User: How can a small helical binder hold on to a surface that mixes aromatic and greasy side chains with polar groups and exposed backbone? The target is a J517_1871 family lipoprotein from Enterobacterales.

Target sequence: MNKVILGLSFLLAGCATDDLLKNDFPSVVEKNAPSNLVGVWTGSTGPYLTTLIIKENGSGLSCYSWNNNNAIGKIKYDGQEIRLQDGSRLQIKNIDELNLIAHAPYYMGADYTFYKDNELKNASPYCEKEISIH

Starting minibinder: MLQKILKGLPLGLFSKEETKEIVRVLIKKTDDKEAKKKLREILKEIEKLPEEYFKGPGGEAVEELKKMKLSKQDIEDLIEMLQWVIKEIKKKMQ

The two are predicted to dock like this:
């Protein structure tokens, strides 16, 4: 017989169908992006080929593709890091003319390299199409 | 829901125990002997990794995964992602 454990009530109160990537993206206020961050950037984020578009006002898009897993969403630059609509974050480690190095804070030392791609030459076919529409 | 798990794994949003339980559920869901073998190897590899590399806020991924109908391709995508996560953690340990 299972005695009533304090944690059981907490499990029932916690909605199991809630977003696995619980995030505060809707409340993030965009900040103007520095000019060297503005533009289109494509790189690998794990198995995904990811394209970021960052506008001067700090708004933009993230689009990623891997096999049949394709998605596009919004981004916001908050003055410190890039916030993605799916709840992920990218801390900017370094920007030069051709490279953006960003850090995903949930992995210890998970860095991603993005390359300037203003013509969408390196974006996935899905992302090239979706970004052109938006 | 599957996209949230696929995105959460490389972001480190699951604890080590949650990640192991995700793998155990996948082993139960596939009847493909090759996939079971890969998933058992993945479980052994995760067990060897330090817990500090899995410091996400956690979630209800196991219960959601139990409810999902997963195609063969979905399971192969999860295997590929899990292998990528292990590889990345091992690189940081060097």
């Amino acid at each position: 017989m299972n005695k009533v454990i304090l944690g059981l009530s907490f499990l029932l109160a916690g909605c199991a169908t809630d977003d696995l990537l619980k995030n505060d993206f809707p409340s993030v206020v965009e900040k103007n992006a520095p000019s060297n961050l503005v533009g289109v950037w494509t790189g690998s984020t794990g198995p995904y080929l990811t394209t970021l578009i960052i506008k001067e006002n700090g708004s933009g898009l993230s689009c990623y593709s891997w096999n049949n897993n394709n998605a596009i969403g919004k981004i916001k630059y908050d003055g410190q890091e890039i916030r993605l609509q799916d709840g992920s974050r990218l801390q900017i480690k370094n920007i030069d003319e051709l490279n953006l190095i960003a850090h995903a804070p949930y992995y210890m030392g998970a860095d991603y390299t993005f390359y300037k791609d203003n013509e969408l030459k390196n974006a996935s076919p899905y992302c090239e199409k979706e970004i052109s529409i938006h | 829901m599957l996209q949230k798990i696929l995105k959460g794994l490389p972001l480190g949003l699951f604890s080590k125990e949650e990640t192991k339980e995700i793998v155990r559920v996948l082993i139960k869901k596939t009847d493909d002997k090759e996939a079971k073998k890969k998933l058992r190897e993945i479980l052994k590899e995760i067990e060897k990794l330090p817990e500090e590399y899995f410091k996400g806020p956690g979630g209800e991924a196991v219960e959601e995964l139990k409810k999902m109908k997963l195609s063969k391709q979905d399971i192969e995508d999860l295997i590929e992602m899990l292998q990528w996560v292990i590889k990345e953690i091992k690189k940081k340990m060097q």

Expert: It has to cover the nonpolar patches while giving any polar group it buries a partner. Every structure and outcome here is a computer prediction, not a measurement. Each candidate is compared with the parent, the best design up to that point.

User: What do p.Gly8Val in the binder's first helix and p.Glu64Gln in its fourth do together?

Expert: The predicted effect is negative. Neither position keeps a consistent hold on the target before or after, but the binder settles differently and its Lys4 leaves target Leu20. Neither substitution can be blamed individually.

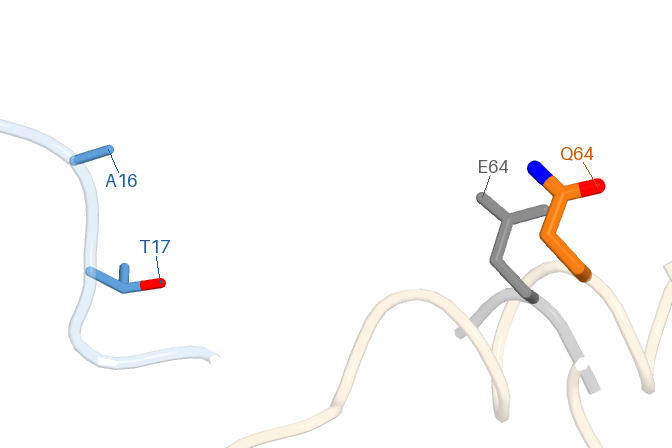
Binder p.Glu64Gln is shown with target Ala16 and Thr17, with the old side chain gray, the new one orange and target residues blue. In every panel, a dashed line is a polar contact in that particular model; the text counts only contacts that most of the models share.

User: And p.Lys7Ala, in the first helix?

Expert: It is predicted to weaken binding. Lys7 lies against target Tyr48 and Tyr64 and forms a salt bridge with target Asp86. Alanine still meets Tyr48, adding a backbone hydrogen bond, but loses the others. Lysine's reach and charge probably both matter.

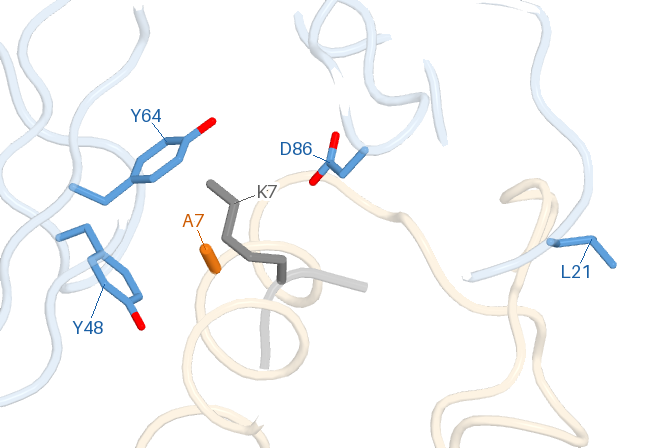
Binder p.Lys7Ala is shown with target Leu21, Tyr48, Tyr64 and Asp86.

User: What about p.Gly8Met?

Expert: This is a large predicted gain, and the candidate becomes the parent. Methionine only grazes target Leu20, where glycine had no lasting contact, but the binder repositions. Binder Leu6 gains a backbone hydrogen bond to target Tyr48, binder Pro10 meets target Pro47, and binder Leu11 bonds backbone to backbone with target Met108, while some older packing goes. Methionine favors a helix more than glycine or valine does, so the benefit may come from how this segment is seated.

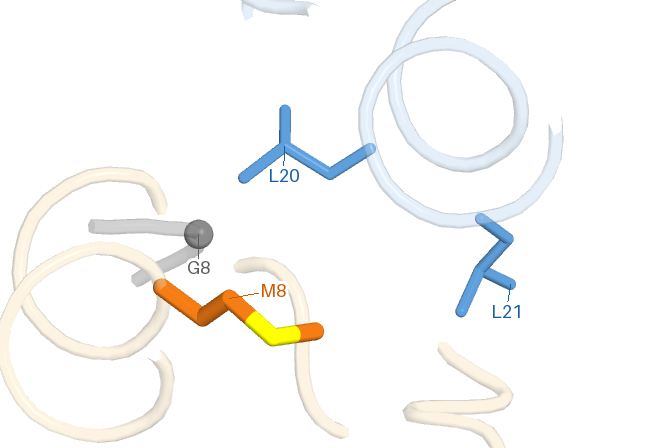
Binder p.Gly8Met is shown with target Leu20 and Leu21.

User: Does the charge reversal p.Lys69Glu, in a loop, matter?

Expert: It is predicted to be harmless, with no gain either. Neither side chain engages the target, which probably explains the indifference. The parent stays.

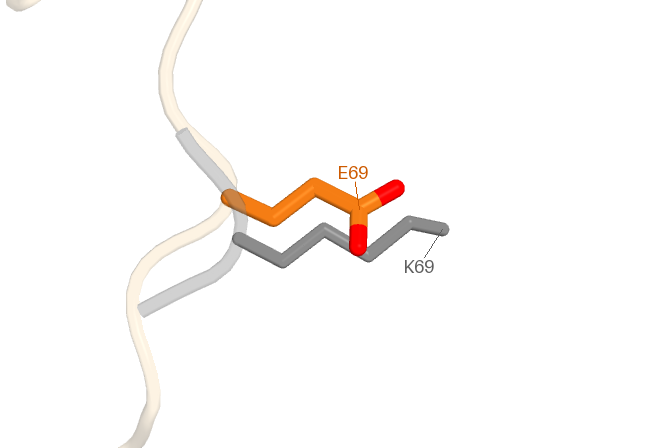
Binder p.Lys69Glu is shown, with no target residue near enough to draw.

User: And p.Pro57Lys, in another loop?

Expert: Predicted binding is essentially unchanged. Proline brushes target Thr17 and Leu21, whereas lysine makes a backbone hydrogen bond with Thr17. The trade appears even, and it is not kept.

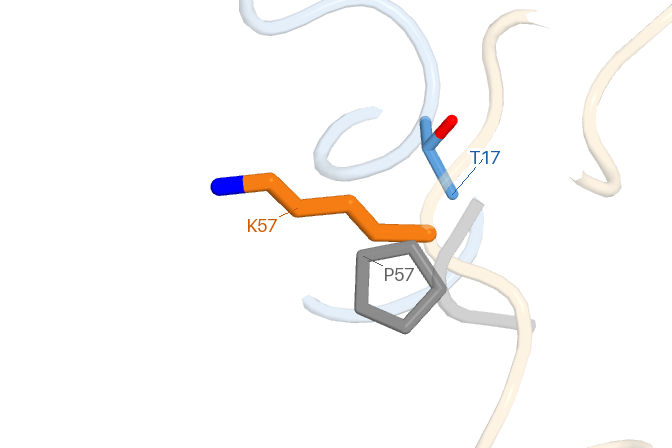
Binder p.Pro57Lys is shown with target Thr17.

User: How does p.Lys55Leu in that loop fare with p.Asp77Leu in the last helix?

Expert: The pair makes a much poorer predicted binder. Leu55 keeps lysine's contact with target Tyr107 and adds target Ser9 and Ala13. Leu77 rests against target Trp66 and Asn69 but cannot make aspartate's hydrogen bond to Asn69. Binder Gln3 also loses its bond to the target Asn70 backbone. Covering a polar patch with hydrocarbon may be costly, though the two effects cannot be separated.

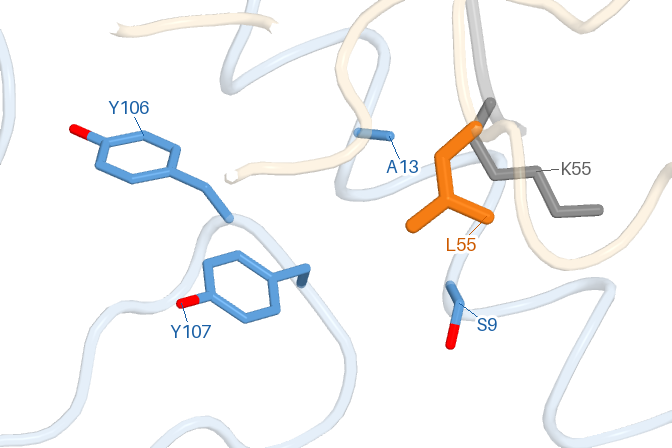
Binder p.Lys55Leu is shown with target Ser9, Ala13, Tyr106 and Tyr107, with the old binder overlaid on the new pose.

User: What does p.Leu11His do, at the end of the first helix?

Expert: It brings a predicted loss. Histidine keeps leucine's contact with target Tyr106, but the backbone bond to target Met108 disappears, as do the Leu6 bond and Pro10 contact that the binder gained with Met8. A flat, polar ring seems to seat this segment less well.

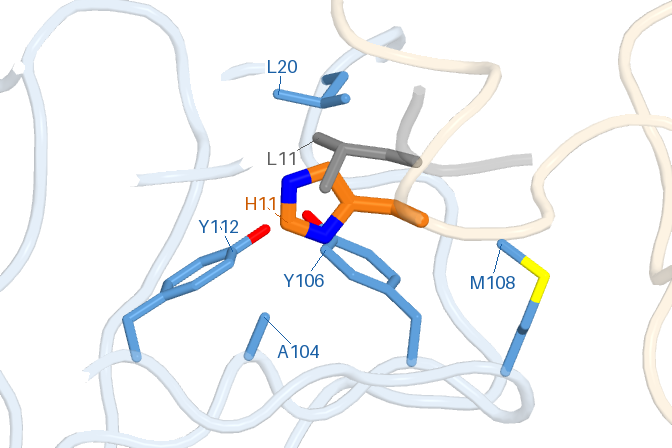
Binder p.Leu11His is shown with target Leu20, Ala104, Tyr106, Met108 and Tyr112.

User: And p.Gly12Ser, in the loop just after?

Expert: The predicted effect is strongly negative. Glycine skims target Tyr107 and Met108. Serine presses closer to Met108, yet binder Leu11 loses its backbone bond there and binder Pro10 leaves target Pro47. The turn may need a backbone shape that glycine adopts most easily.

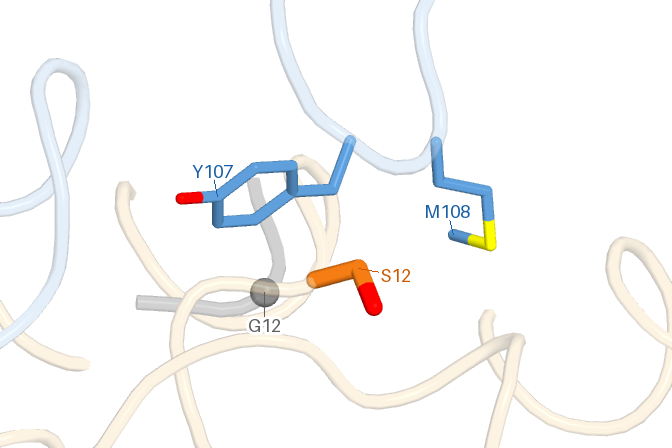
Binder p.Gly12Ser is shown with target Tyr107 and Met108.

User: What about p.Val85Ile, in the last helix?

Expert: It is predicted to weaken binding greatly. Valine sits against target Met108, while isoleucine loses that contact and binder Glu88 comes away too. The extra carbon presumably spoils a close fit.

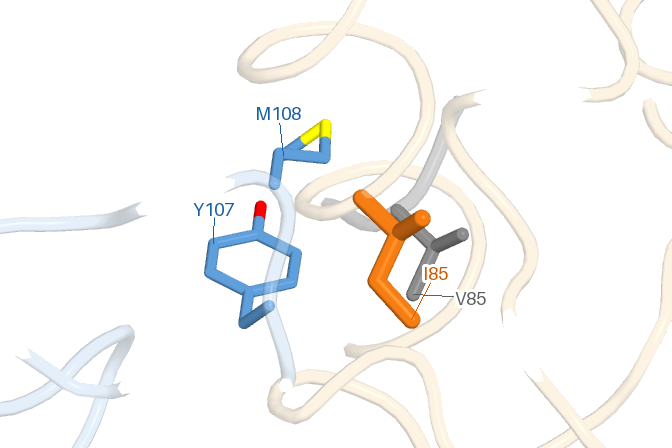
Binder p.Val85Ile is shown with target Tyr107 and Met108.

User: And p.Glu88Asp, one turn along?

Expert: The predicted effect is neutral, so the parent stays. Glutamate leans on target Met108, which the shorter aspartate scarcely reaches. That contact alone seems to contribute little, so its loss is unlikely to explain the setbacks in other candidates.

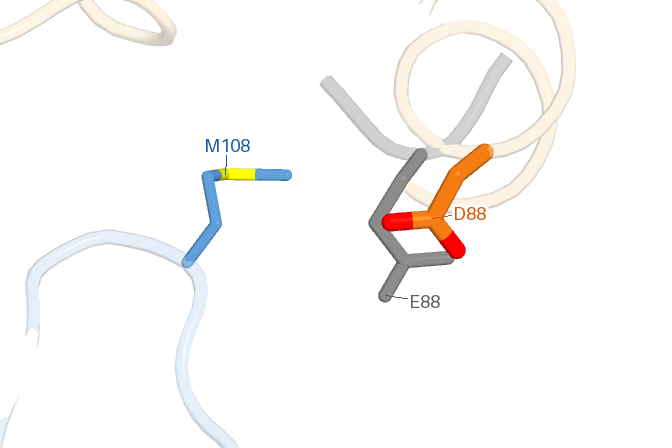
Binder p.Glu88Asp is shown with target Met108.

User: How does p.Met81Leu do, in the same helix?

Expert: It causes a large predicted loss. Methionine spans target Pro47, Tyr48 and Trp66, while leucine misses Tyr48. A long, unbranched chain probably threads between these rings better than a branched one.

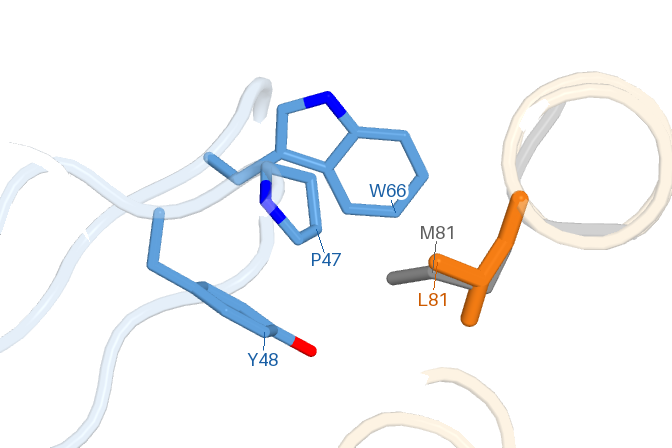
Binder p.Met81Leu is shown with target Pro47, Tyr48 and Trp66.

User: What of p.Leu13Ile, in the loop after the first helix?

Expert: It is predicted to be harmful. Isoleucine retains leucine's contact with target Tyr106 and adds target Leu20, so the contacts do not explain the result.

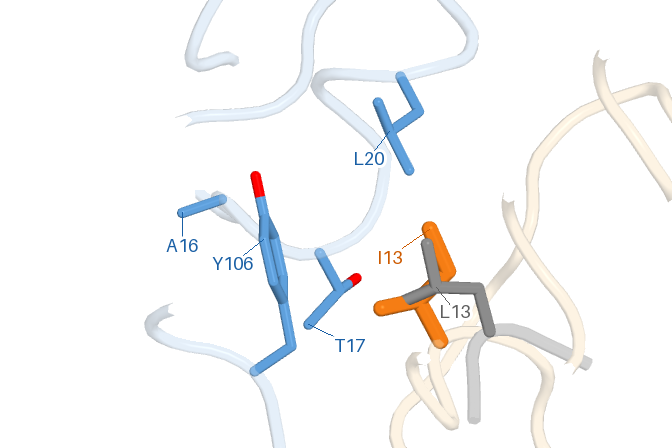
Binder p.Leu13Ile is shown with target Ala16, Thr17, Leu20 and Tyr106.

User: Suppose p.Pro10Ile in the first helix comes with p.Gly58Leu in a loop?

Expert: That candidate is a far poorer predicted binder. Ile10 adds target Gly46 to proline's contact with Pro47, and Leu58 rests on target Leu21, which glycine only grazed. However, binder Leu6 loses its backbone bond to target Tyr48. Proline and glycine both shape a backbone, so either substitution could be responsible.

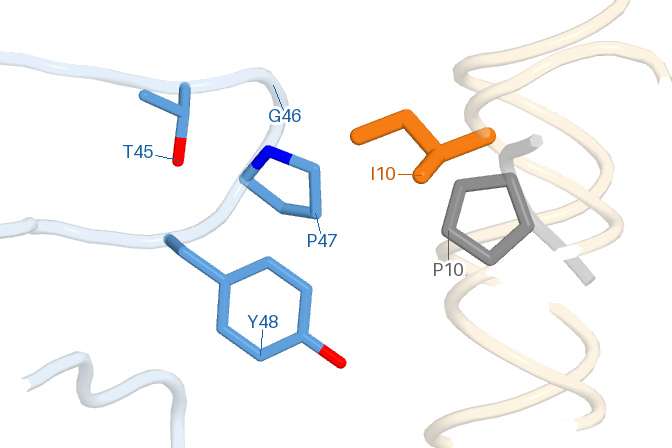
Binder p.Pro10Ile is shown with target Thr45, Gly46, Pro47 and Tyr48.

User: And p.Glu80Leu with p.Lys92Arg, both in the last helix?

Expert: Together they are predicted to strengthen binding, and both pass into the new parent. Leu80 gives up glutamate's hydrogen bond to target Asn67 but stays against target Trp66, plausibly suiting that ring better than a charged group does. Where lysine merely brushed target Met108, Arg92 lies against it and hydrogen-bonds to its backbone. Either or both could supply the gain.

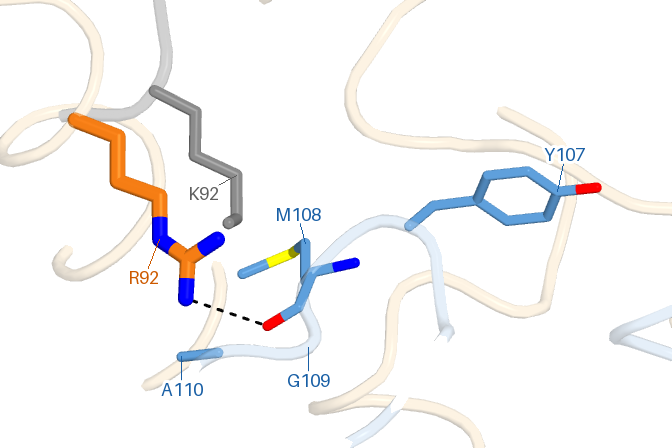
Binder p.Lys92Arg is shown with target Tyr107, Met108, Gly109 and Ala110.

User: What happens with p.Lys4His in the first helix plus p.Arg92Lys?

Expert: The predicted effect is negative. His4 loses lysine's hydrogen bond to the target Leu20 backbone, and Lys92 touches target Met108 without arginine's bond. Binder Leu11 also loses a backbone bond to target Tyr107. This fits a role for Arg92, but the accompanying substitution prevents isolating it.

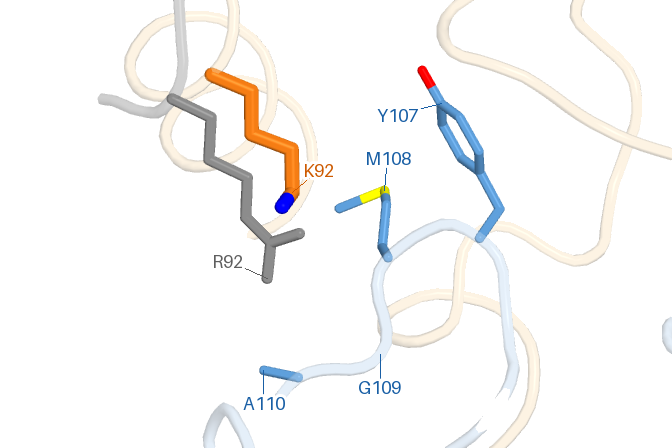
Binder p.Arg92Lys is shown with target Tyr107, Met108, Gly109 and Ala110.

User: And p.Trp84Asn, in the last helix?

Expert: It is predicted to weaken binding. Tryptophan covers target Gly46 and Pro47, whereas asparagine only just reaches Pro47. A broad ring likely suits this flat stretch better than a small amide.

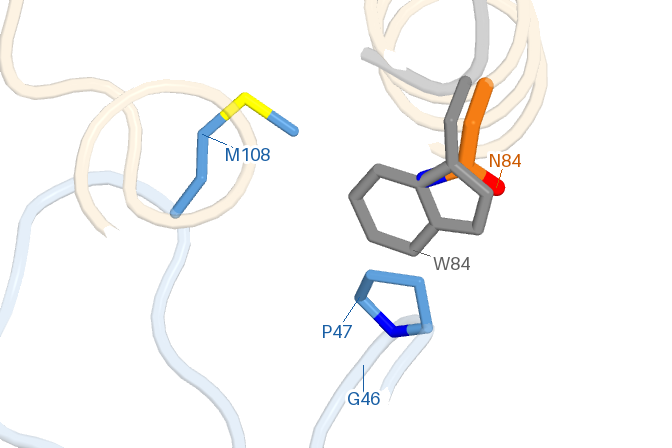
Binder p.Trp84Asn is shown with target Gly46 and Pro47.

User: How about p.Pro10Val with p.Gly12Phe, around the end of the first helix?

Expert: The result is a predicted loss. Val10 touches target Tyr48 as well as Pro47, and Phe12 lies against target Met108, which glycine only skimmed. Yet the backbone bonds from binder Leu6 to target Tyr48 and from binder Leu11 to target Tyr107 vanish. Added packing seems not to repay a disturbed backbone, though neither substitution is isolated.

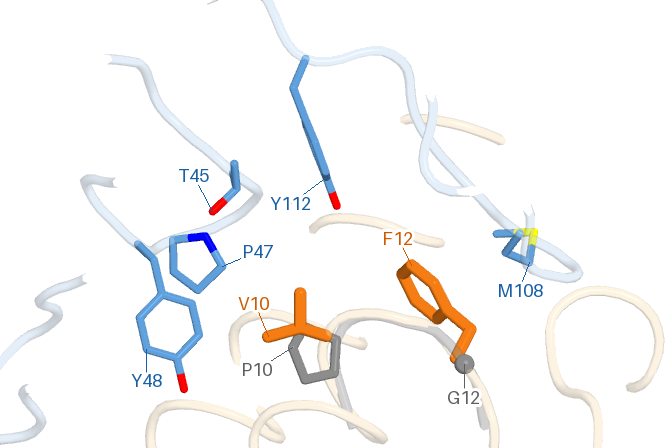
Binder p.Pro10Val and p.Gly12Phe are shown with target Thr45, Pro47, Tyr48, Met108 and Tyr112.

User: Which design comes out best overall?

Expert: The one carrying p.Gly8Met, p.Glu80Leu and p.Lys92Arg. It is a far better predicted binder than the start, with a confidently modelled interface in which binder Met8 lies against target Leu20 and Leu21.

Final sequence: MLQKILKMLPLGLFSKEETKEIVRVLIKKTDDKEAKKKLREILKEIEKLPEEYFKGPGGEAVEELKKMKLSKQDIEDLILMLQWVIKEIKKRMQ

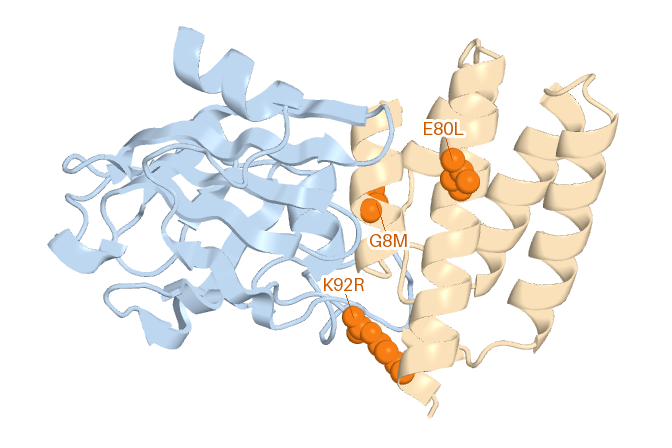
The whole final complex is shown with the target pale blue, the binder pale orange and side chains that differ from the start as orange spheres.

User: So what does this target want from a binder?

Expert: The predictions favor two gripping regions. In and just after the binder's first helix, they favor a long, positive Lys7 for target Asp86, Met8 by target Leu20, and Leu11 and Leu13 against target Tyr106. Gly12, and possibly Pro10, appear to shape the backbone for hydrogen bonding to target Tyr107 and Met108.

In the binder's last helix, they favor flexible Met81 among target Pro47, Tyr48 and Trp66, aromatic Trp84 over target Gly46 and Pro47, and compact Val85 against target Met108. Nonpolar Leu80 and hydrogen-bonding Arg92 are supported only as a pair. The case for polar Asp77 by target Asn69, and for Lys4 by the target Leu20 backbone, also rests on paired substitutions.

Binder positions 57, 69 and 88 tolerate the changes tried. The predictions argue against replacing Gly12, adding hydrophobic bulk at the expense of backbone hydrogen bonds, and assuming that similar side chains are interchangeable at binder positions 13, 81 and 85.